The target was a C-type lectin domain-containing protein from the reedfish, Erpetoichthys calabaricus; the sequence used may be just one domain of it. The site was a largely nonpolar helical face, bordered by loops and short stretches of strand.

Target sequence: DILVTFLSFSSIIAVSFSANPPIVCDKANGWDNFGSSCYKVKDNTKTWLSSRRDCINEGGDLVSIESPSENQYVILVKLNFNLFNNSFLATSDVWTGLNDLEISNYFTWSSSDIVRFTYWDSGEPNNHNGENCVEMGITANGSSYWNDLNCDAMRDWICQIPKETWLR

Starting design, a minibinder of 63 residues: MREMSKAQVRRYLKKMANAKNEEEAEELLREIEDDPDGPGSQIKEMLIQIVRNLMEIFREERQ

Here is the predicted structure of the unmutated complex.
């Protein structure tokens, strides 16, 4: 999309976009780029709510996953983090933003993005006794799956910030 | 023969993250398989499996 030709005031902004370097994630502080978002792994395990609170404090929310390619990217971000911490071959579980806290069995992203992709493990979701929050499990062989889980479980998590929000 | 370094592994993970379709993933799989570093390593085998999973995801998107 050629930005410099669209709007008068937005053309000034669009010229700025065209003349400025591409929007980049803050890699020095652990943010990695995919598509229009930046992602950061957090490894100080917390409940789902505390994890979400942390992401909101960073200016984003827990990760939302809207395509198979994004699902794979989130896996790769966690594996790269694990490599740096000498745990590449370990199983790993991370909180996502998916939950049914407002209406049981009606899963939505905490970011309010529309749910257009899911990657449930076989037989999931199976809302057993208050399992309202969704984790992504990553096995030692790099396979992944989504599982609903009690929101009080302690997991690592991944925050997501849209690049547009990052600038703002 | 050398063991696969963390830097090599990171480069492969980045290439996986940038792959846009099954054909690019298949090329990456061959590159990893043909890499003389890390023969028989658990890390290399895991990288190969990750790319195969990526290829399967792209196949499913075509359906």
């Amino acid at each position: 999309d050629i930005l410099v030709t669209f709007l008068s005031f937005s053309s000034i902004i669009a010229v700025s976009f065209s003349a400025n370097p591409p929007i980049v994630c803050d890699k020095a502080n652990g943010w990695d780029n995919f598509g229009s978002s930046c992602y950061k792994v957090k490894d100080n395990t917390k409940t789902w709510l505390s994890s979400r609170r942390d992401c909101i404090n960073e200016g984003g929310d827990l990760v939302s996953i809207e395509s198979p390619s994004e699902n794979q990217y989130v896996i790769l971000v966690k594996l790269n983090f694990n490599l740096f911490n000498n745990s590449f071959l370990a199983t790993s579980d991370v909180w996502t933003g998916l939950n049914d806290l407002e209406i049981s069995n009606y899963f939505t992203w905490s970011s309010s993005d529309i749910v257009r992709f899911t990657y449930w493990d076989s037989g999931e979701p199976n809302n057993h006794n208050g399992e309202n929050c969704v984790e992504m499990g990553i096995t030692a062989n790099g396979s992944s799956y989504w599982n609903d889980l009690n929101c009080d479980a302690m997991r690592d998590w991944i925050c997501q910030i849209p690049k547009e929000t990052w600038l703002r | 023969m050398r063991e696969m370094s963390k830097a090599q592994v990171r480069r492969y993970l980045k290439k996986m993250a940038n792959a846009k379709n099954e054909e690019e993933a298949e090329e990456l799989l061959r590159e990893i398989e043909d890499d003389p570093d890390g023969p028989g390593s658990q890390i290399k085998e895991m990288l190969i499996q990750i790319v195969r999973n990526l290829m399967e995801i792209f196949r499913e998107e075509r359906q």

The target's helical face ran from Pro68 to Phe84, with Phe88, Leu89 and the turn from Thr139 to Gly142 alongside. The binder met it with its first and third helices. All structures and binding outcomes here were computed, and none came from an assay. Each step mutated the working design, meaning the best binder up to that point.

## Step 1: position 58

Tyrosine in place of Phe58 altered a third-helix residue with no stable hold on the target. Neither the variant nor the working design was predicted to be the better binder, so phenylalanine stayed. The tyrosine made no lasting contact either, and its added hydroxyl apparently found no partner.

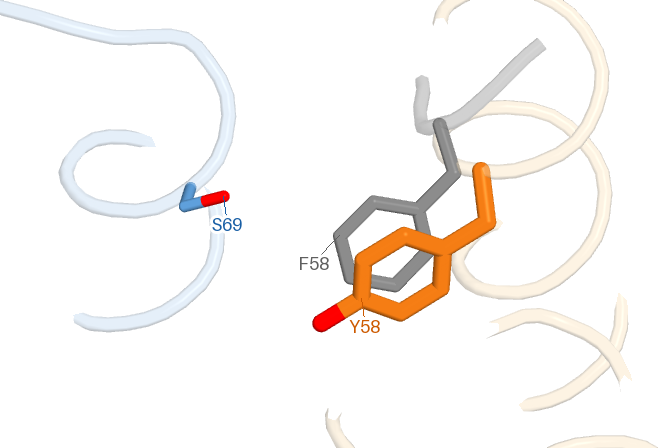
Tyrosine (orange) in place of the binder's Phe58 (gray), with the target's Ser69 (blue). Each close-up shows one of several predicted models, with close polar atoms joined by dashes; the description keeps to bonds found in a majority of the models.

## Step 2: position 13

Alanine in place of Leu13 shortened a first-helix side chain that had rested against the target's Asn80. Predicted affinity probably stayed level with the working design, which kept its leucine.

The alanine only grazed the target's Leu76, and the binder shifted. Its Lys6 and Val9 left the target's Leu83, and Lys6 lost a hydrogen bond to the target's Asn86. Its Met16 gained a backbone hydrogen bond with the target's Ser69, while its Arg10 came up against the target's Lys27, a like charge. Gains and losses may have cancelled.

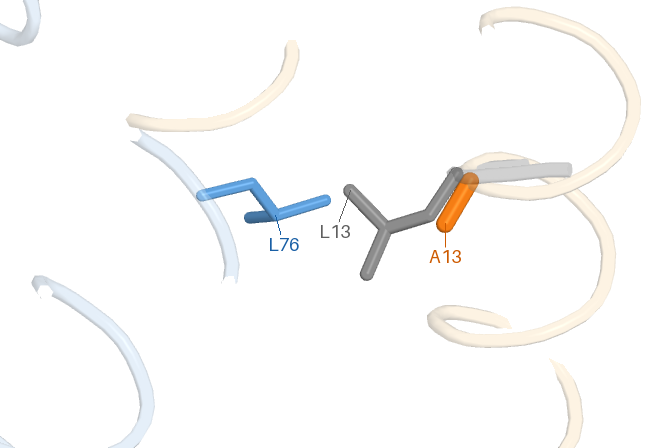
Alanine in place of Leu13 near the target's Leu76, with the old binder laid onto the new pose.

## Step 3: position 49

Asparagine went in place of Gln49, a third-helix residue that had leaned on the target's Asn141. Computed affinity improved, and the mutation was carried forward. The new side chain formed a hydrogen bond to the backbone of Asn141. Being one methylene shorter probably set its amide at a better distance from the turn.

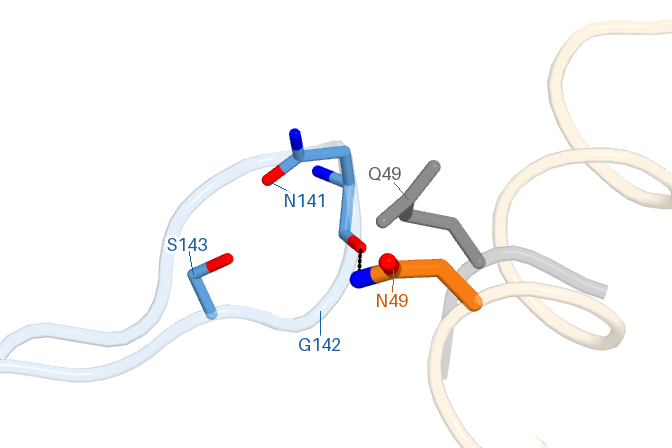
Asparagine in place of Gln49, with the target's Asn141, Gly142 and Ser143.

## Step 4: positions 13 and 49

Asparagine in place of Leu13 came with aspartate in place of Asn49. The leucine had touched the target's Asn80, and Asn49 had bonded to the target's Asn141 backbone. Of the two designs, the working design was by far the better predicted binder, and both mutations were dropped.

The variant could not be placed reliably on the target. Aspartate lacks asparagine's side-chain hydrogen-bond donor, and a polar amide at position 13 may have been costly to bury near the target's leucines. Either or both could have been responsible.

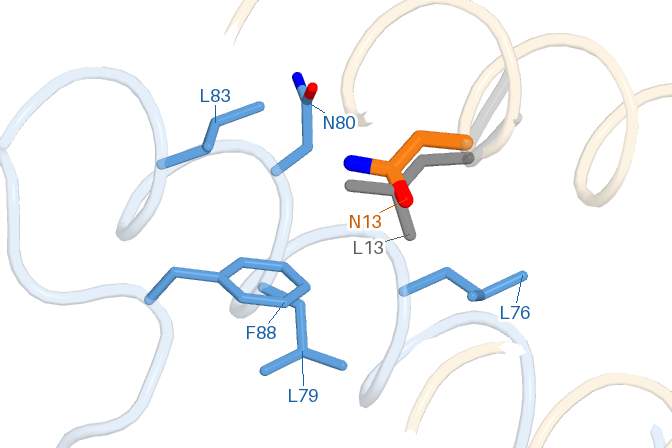
Asparagine in place of Leu13, laid onto the earlier pose, with the target's Leu76, Leu79, Asn80, Leu83 and Phe88.

## Step 5: position 42

Glutamate in place of Gln42 added a charge where the third helix met the target's Leu89. Modelled affinity probably held steady, and the working design was unchanged. Glutamate, similar in shape to glutamine, kept the Leu89 contact. The binder's Asn49 lost its hydrogen bond to the target's Asn141 at no evident cost.

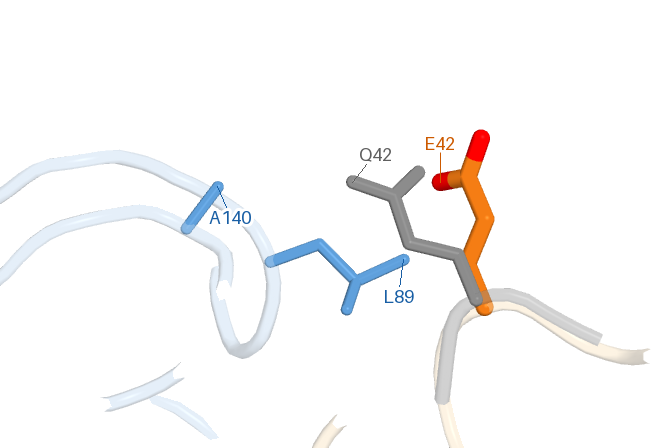
Glutamate in place of Gln42, with the target's Leu89 and Ala140.

## Step 6: position 9

Tryptophan went in place of Val9, which had sat on the first helix against the target's Leu83 and Phe88. Predicted affinity worsened, so valine remained.

The tryptophan kept only Leu83, and the pose moved. The binder gained contacts with the target's Leu76 and Pro68, but its Gln42 and Ile43 came off the target's Leu89 and its Lys6 lost the bond to the target's Asn86. The indole was probably too large, levering the binder away from that loop.

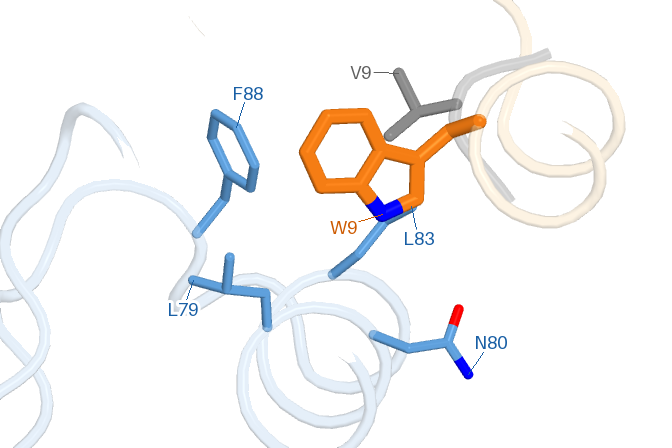
Tryptophan in place of Val9, with the target's Leu79, Asn80, Leu83 and Phe88.

## Step 7: position 50

Serine went in place of Ile50. In the working design, this third-helix residue lay against the target's Leu79 and Gly142 and shared a backbone hydrogen bond with its Gln72. The working design was the better predicted binder of the two and was retained. The variant had no dependable pose; a small polar side chain presumably left the nonpolar patch around Leu79 poorly covered.

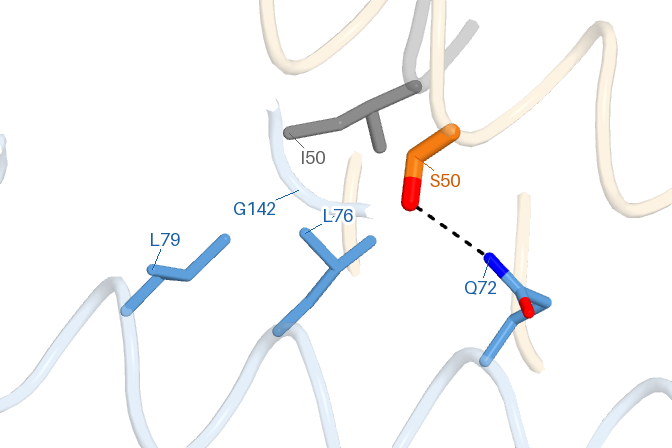
Serine in place of Ile50, with the target's Gln72, Leu76, Leu79 and Gly142.

## Step 8: positions 10 and 57

Tyrosine in place of Arg10 was paired with phenylalanine in place of Ile57. The arginine, on the first helix, had touched the target's Phe84; the isoleucine, on the third, had touched the target's Pro68 and Gln72. Computed affinity probably sank below that of the working design, and neither mutation was kept. The variant's placement was uncertain. Either rigid ring might have fitted poorly, but their effects could not be separated.

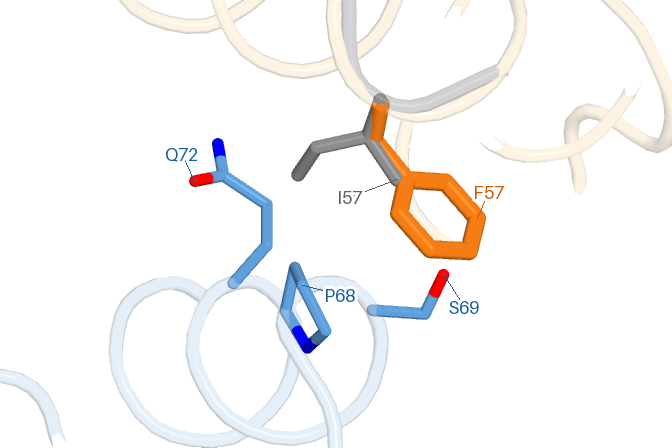
Phenylalanine in place of Ile57, laid onto the earlier pose, with the target's Pro68, Ser69 and Gln72.

## Step 9: position 50

Leucine in place of Ile50 moved the branch point of the side chain facing the target's Leu79 and Gly142. Predicted affinity improved, and this became the working design.

Leucine kept those contacts and the backbone hydrogen bond with the target's Gln72, and also reached its Leu76. The binder's Asn53 gained a hydrogen bond to Gln72. Since the two isomers are similarly hydrophobic, the advantage probably came from shape.

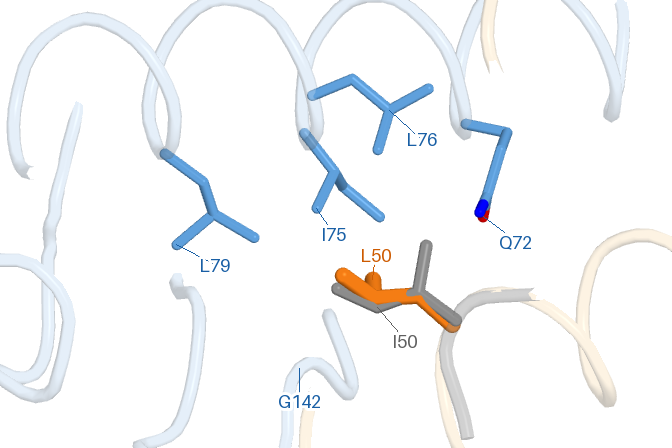
Leucine in place of Ile50, with the target's Gln72, Ile75, Leu76, Leu79 and Gly142.

## Step 10: position 42

Glutamate in place of Gln42, which still touched the target's Leu89, was now tried with Leu50 in the binder. Neither design emerged as the better predicted binder, so glutamine stayed. The Leu89 contact persisted, and the binder's Ile57 picked up the target's Ser69. A leucine offers no partner for a charge, which may explain the indifference.

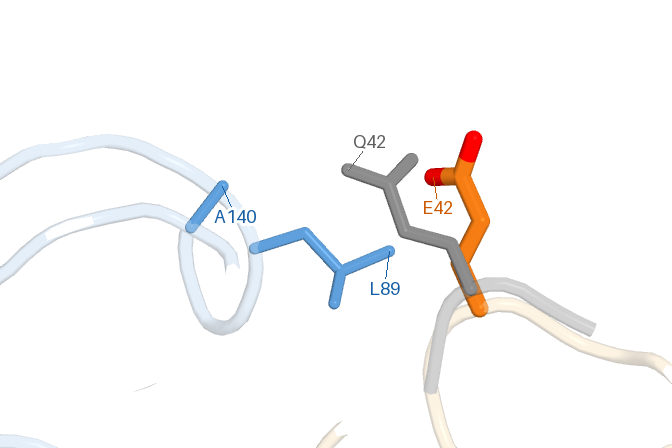
Glutamate in place of Gln42, beside the target's Leu89 and Ala140.

## Step 11: positions 10 and 42

Glutamine in place of Arg10 accompanied glutamate in place of Gln42. The arginine had only brushed the target's Asn80, Leu83 and Phe84, while Gln42 had rested on the target's Leu89. Modelled affinity probably rose above that of the working design, and both mutations were carried forward.

Gln10 formed a hydrogen bond to Asn80 and settled against Phe84, while Glu42 stayed on Leu89. The binder's Asn53 lost its bond to the target's Gln72. Because Glu42 alone had just made little difference, Gln10 was the likely source of the gain, its shorter, neutral side chain pairing amide with amide.

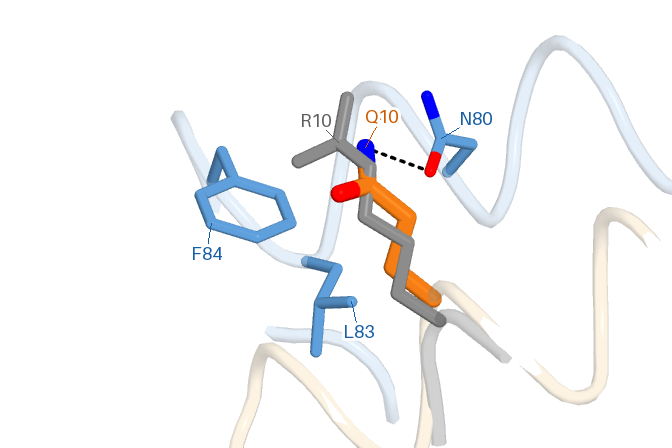
Glutamine in place of Arg10, with the target's Asn80, Leu83 and Phe84.

## Step 12: position 46

Phenylalanine went in place of Met46, which had reached from the third helix into a pocket lined by the target's Leu79, Phe88, Leu89, Ala140, Asn141 and Gly142. Predicted affinity worsened greatly, and methionine was retained.

The ring touched the same residues, and the binder's Leu13 gained Leu79. However, the binder's Leu50 lost both the target's Leu76 and its backbone bond with the target's Gln72. The pocket probably needed methionine's slim, flexible chain, with a rigid ring disturbing the next helical turn.

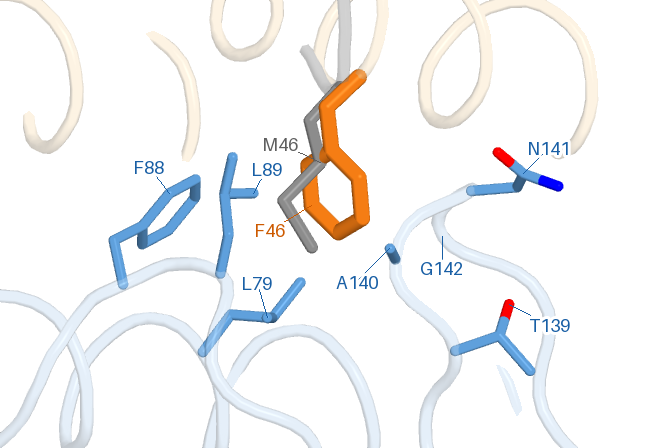
Phenylalanine in place of Met46, with the target's Leu79, Phe88, Leu89 and Thr139 through Gly142.

## Step 13: position 37

Glutamine in place of Asp37 removed a charge from a binder loop residue with no persistent target contact. Neither design was expected to bind better, and aspartate stayed. The glutamine also remained clear of the target, probably too distant to matter. The binder's Leu13 gained a contact with the target's Phe88, without apparent benefit.

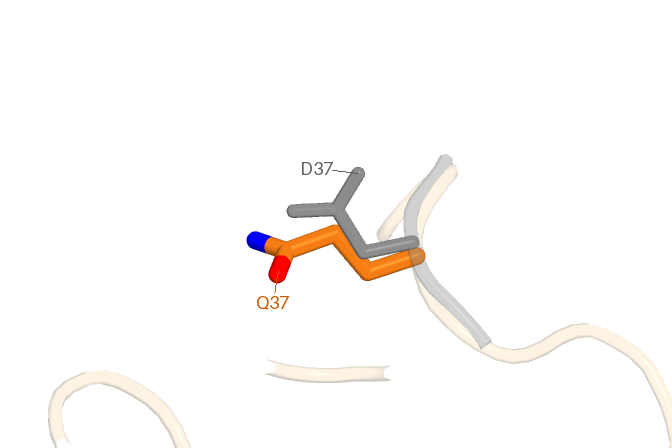
Glutamine in place of Asp37, with no target residue close enough to draw.

## Step 14: positions 9 and 34

Isoleucine in place of Val9 came with asparagine in place of Asp34. The valine had touched the target's Leu83 and Phe88; the aspartate, on the second helix, had no regular target partner. Computed affinity probably stayed level, and neither mutation was adopted. Ile9 met the same target residues and Asn34 engaged none, suggesting that position 9 had room for one more carbon.

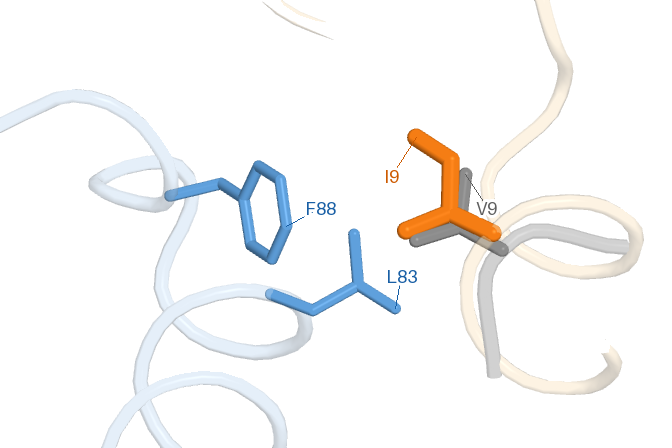
Isoleucine in place of Val9, with the target's Leu83 and Phe88.

## Step 15: positions 9 and 43

Isoleucine in place of Val9 was next combined with threonine in place of Ile43. The valine had lain against the target's Leu83 and Phe88, and the third-helix isoleucine against the target's Phe88 and Leu89. Predicted affinity improved, and both mutations entered the working design.

Ile9 kept valine's partners, while Thr43 kept only Phe88, so the contacts did not explain the gain. The previous step hinted that Ile9 was not sufficient, but Thr43 was never tried alone. One larger and one smaller side chain may have fitted together better around Phe88.

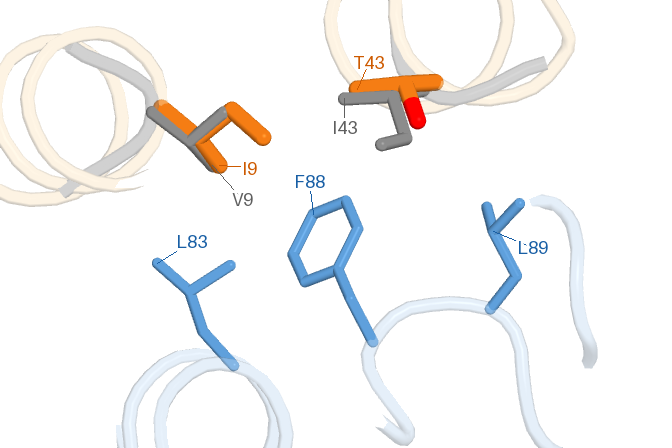
Isoleucine in place of Val9 and threonine in place of Ile43, with the target's Leu83, Phe88 and Leu89.

## Step 16: positions 13 and 42

Tryptophan went in place of both Leu13, which had touched the target's Asn80 and Phe88, and Glu42, which had touched the target's Leu89. The working design was much the better predicted binder, and both mutations were discarded.

Trp13 spread over the target's Leu76, Leu79, Asn80 and Leu83, and Trp42 stayed on Leu89. Yet the binder's Ile9 and Thr43 lost Phe88, and its Met46 lost Leu89. Bulk at one or both positions probably pushed these residues off the target's loop.

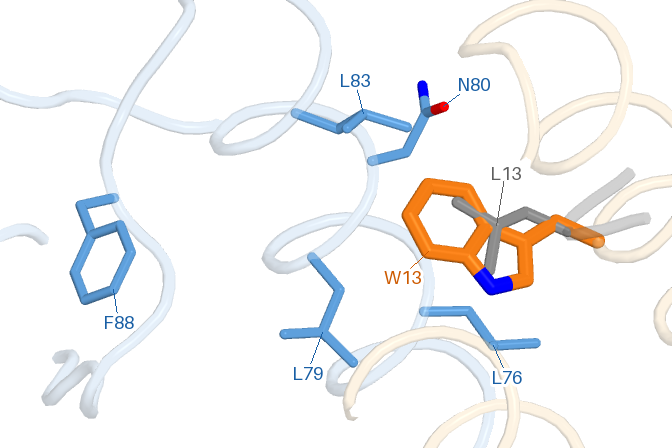
Tryptophan in place of Leu13, with the target's Leu76, Leu79, Asn80, Leu83 and Phe88.

## Step 17: position 5

Threonine in place of Ser5 added a methyl group to a binder loop residue that made no consistent target contact. Modelled affinity probably matched that of the working design, so serine remained. Threonine likewise found no partner, presumably because the position lay outside the interface.

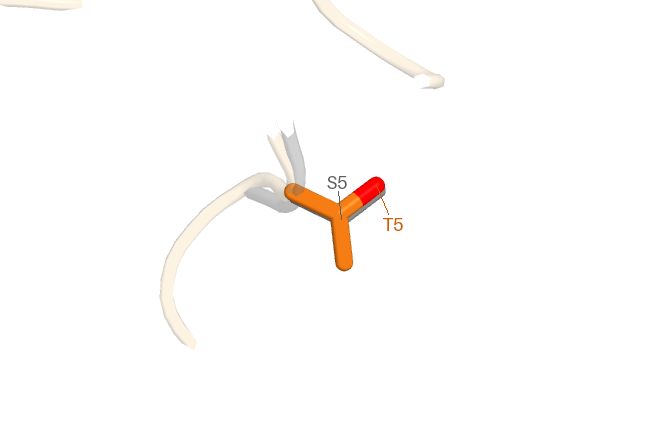
Threonine in place of Ser5, with no target residue near enough to draw.

## The final design and what the target favored

The best design overall came from step 15: MREMSKAQIQRYLKKMANAKNEEEAEELLREIEDDPDGPGSETKEMLINLVRNLMEIFREERQ

It carried Ile9, Gln10, Glu42, Thr43, Asn49 and Leu50. It was predicted to bind far better than the starting design, and its interface was modelled with confidence.

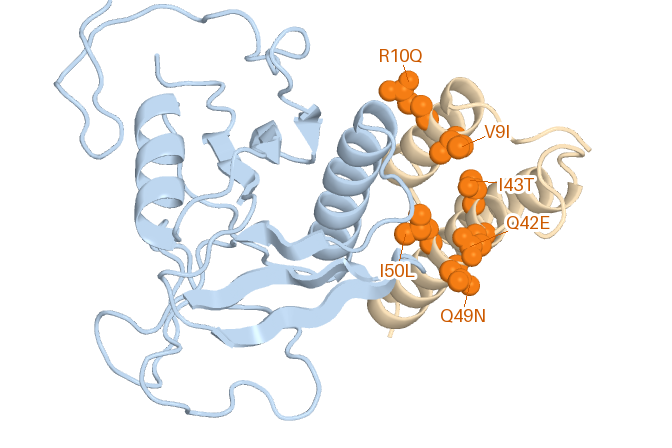
The final complex, with the target pale blue, the binder pale orange and side chains that differ from the start as orange spheres.

The predictions favored a core of well-fitted aliphatic side chains on the binder: flexible methionine at 46 in the pocket beside the target's Phe88 and Leu89, leucine at 50 over the target's Leu76 and Leu79, and valine or isoleucine at 9 against the target's Leu83 and Phe88. Threonine at 43 was favored in company with Ile9. Position 13 accepted leucine or, with a shift in pose, alanine. The binder's Lys6, Met16, Ala17, Ile57 and Glu61 extended the interface along the helical face, though none was varied alone.

At the rim, the predictions favored neutral amides: glutamine at 10, facing the target's Asn80, and asparagine at 49, although the latter's hydrogen bond was absent from the final interface. Position 42 took glutamine or glutamate about equally, and mild changes away from the interface made little difference.

The predictions argued against large aromatic rings at 9 and 46 and a small polar residue at 50. Less certainly, because they were tried only in pairs, they disfavored aromatics at 10, 13, 42 and 57, asparagine at 13 and aspartate at 49. Added bulk was not rewarded when it cost neighbouring residues their hold on the target.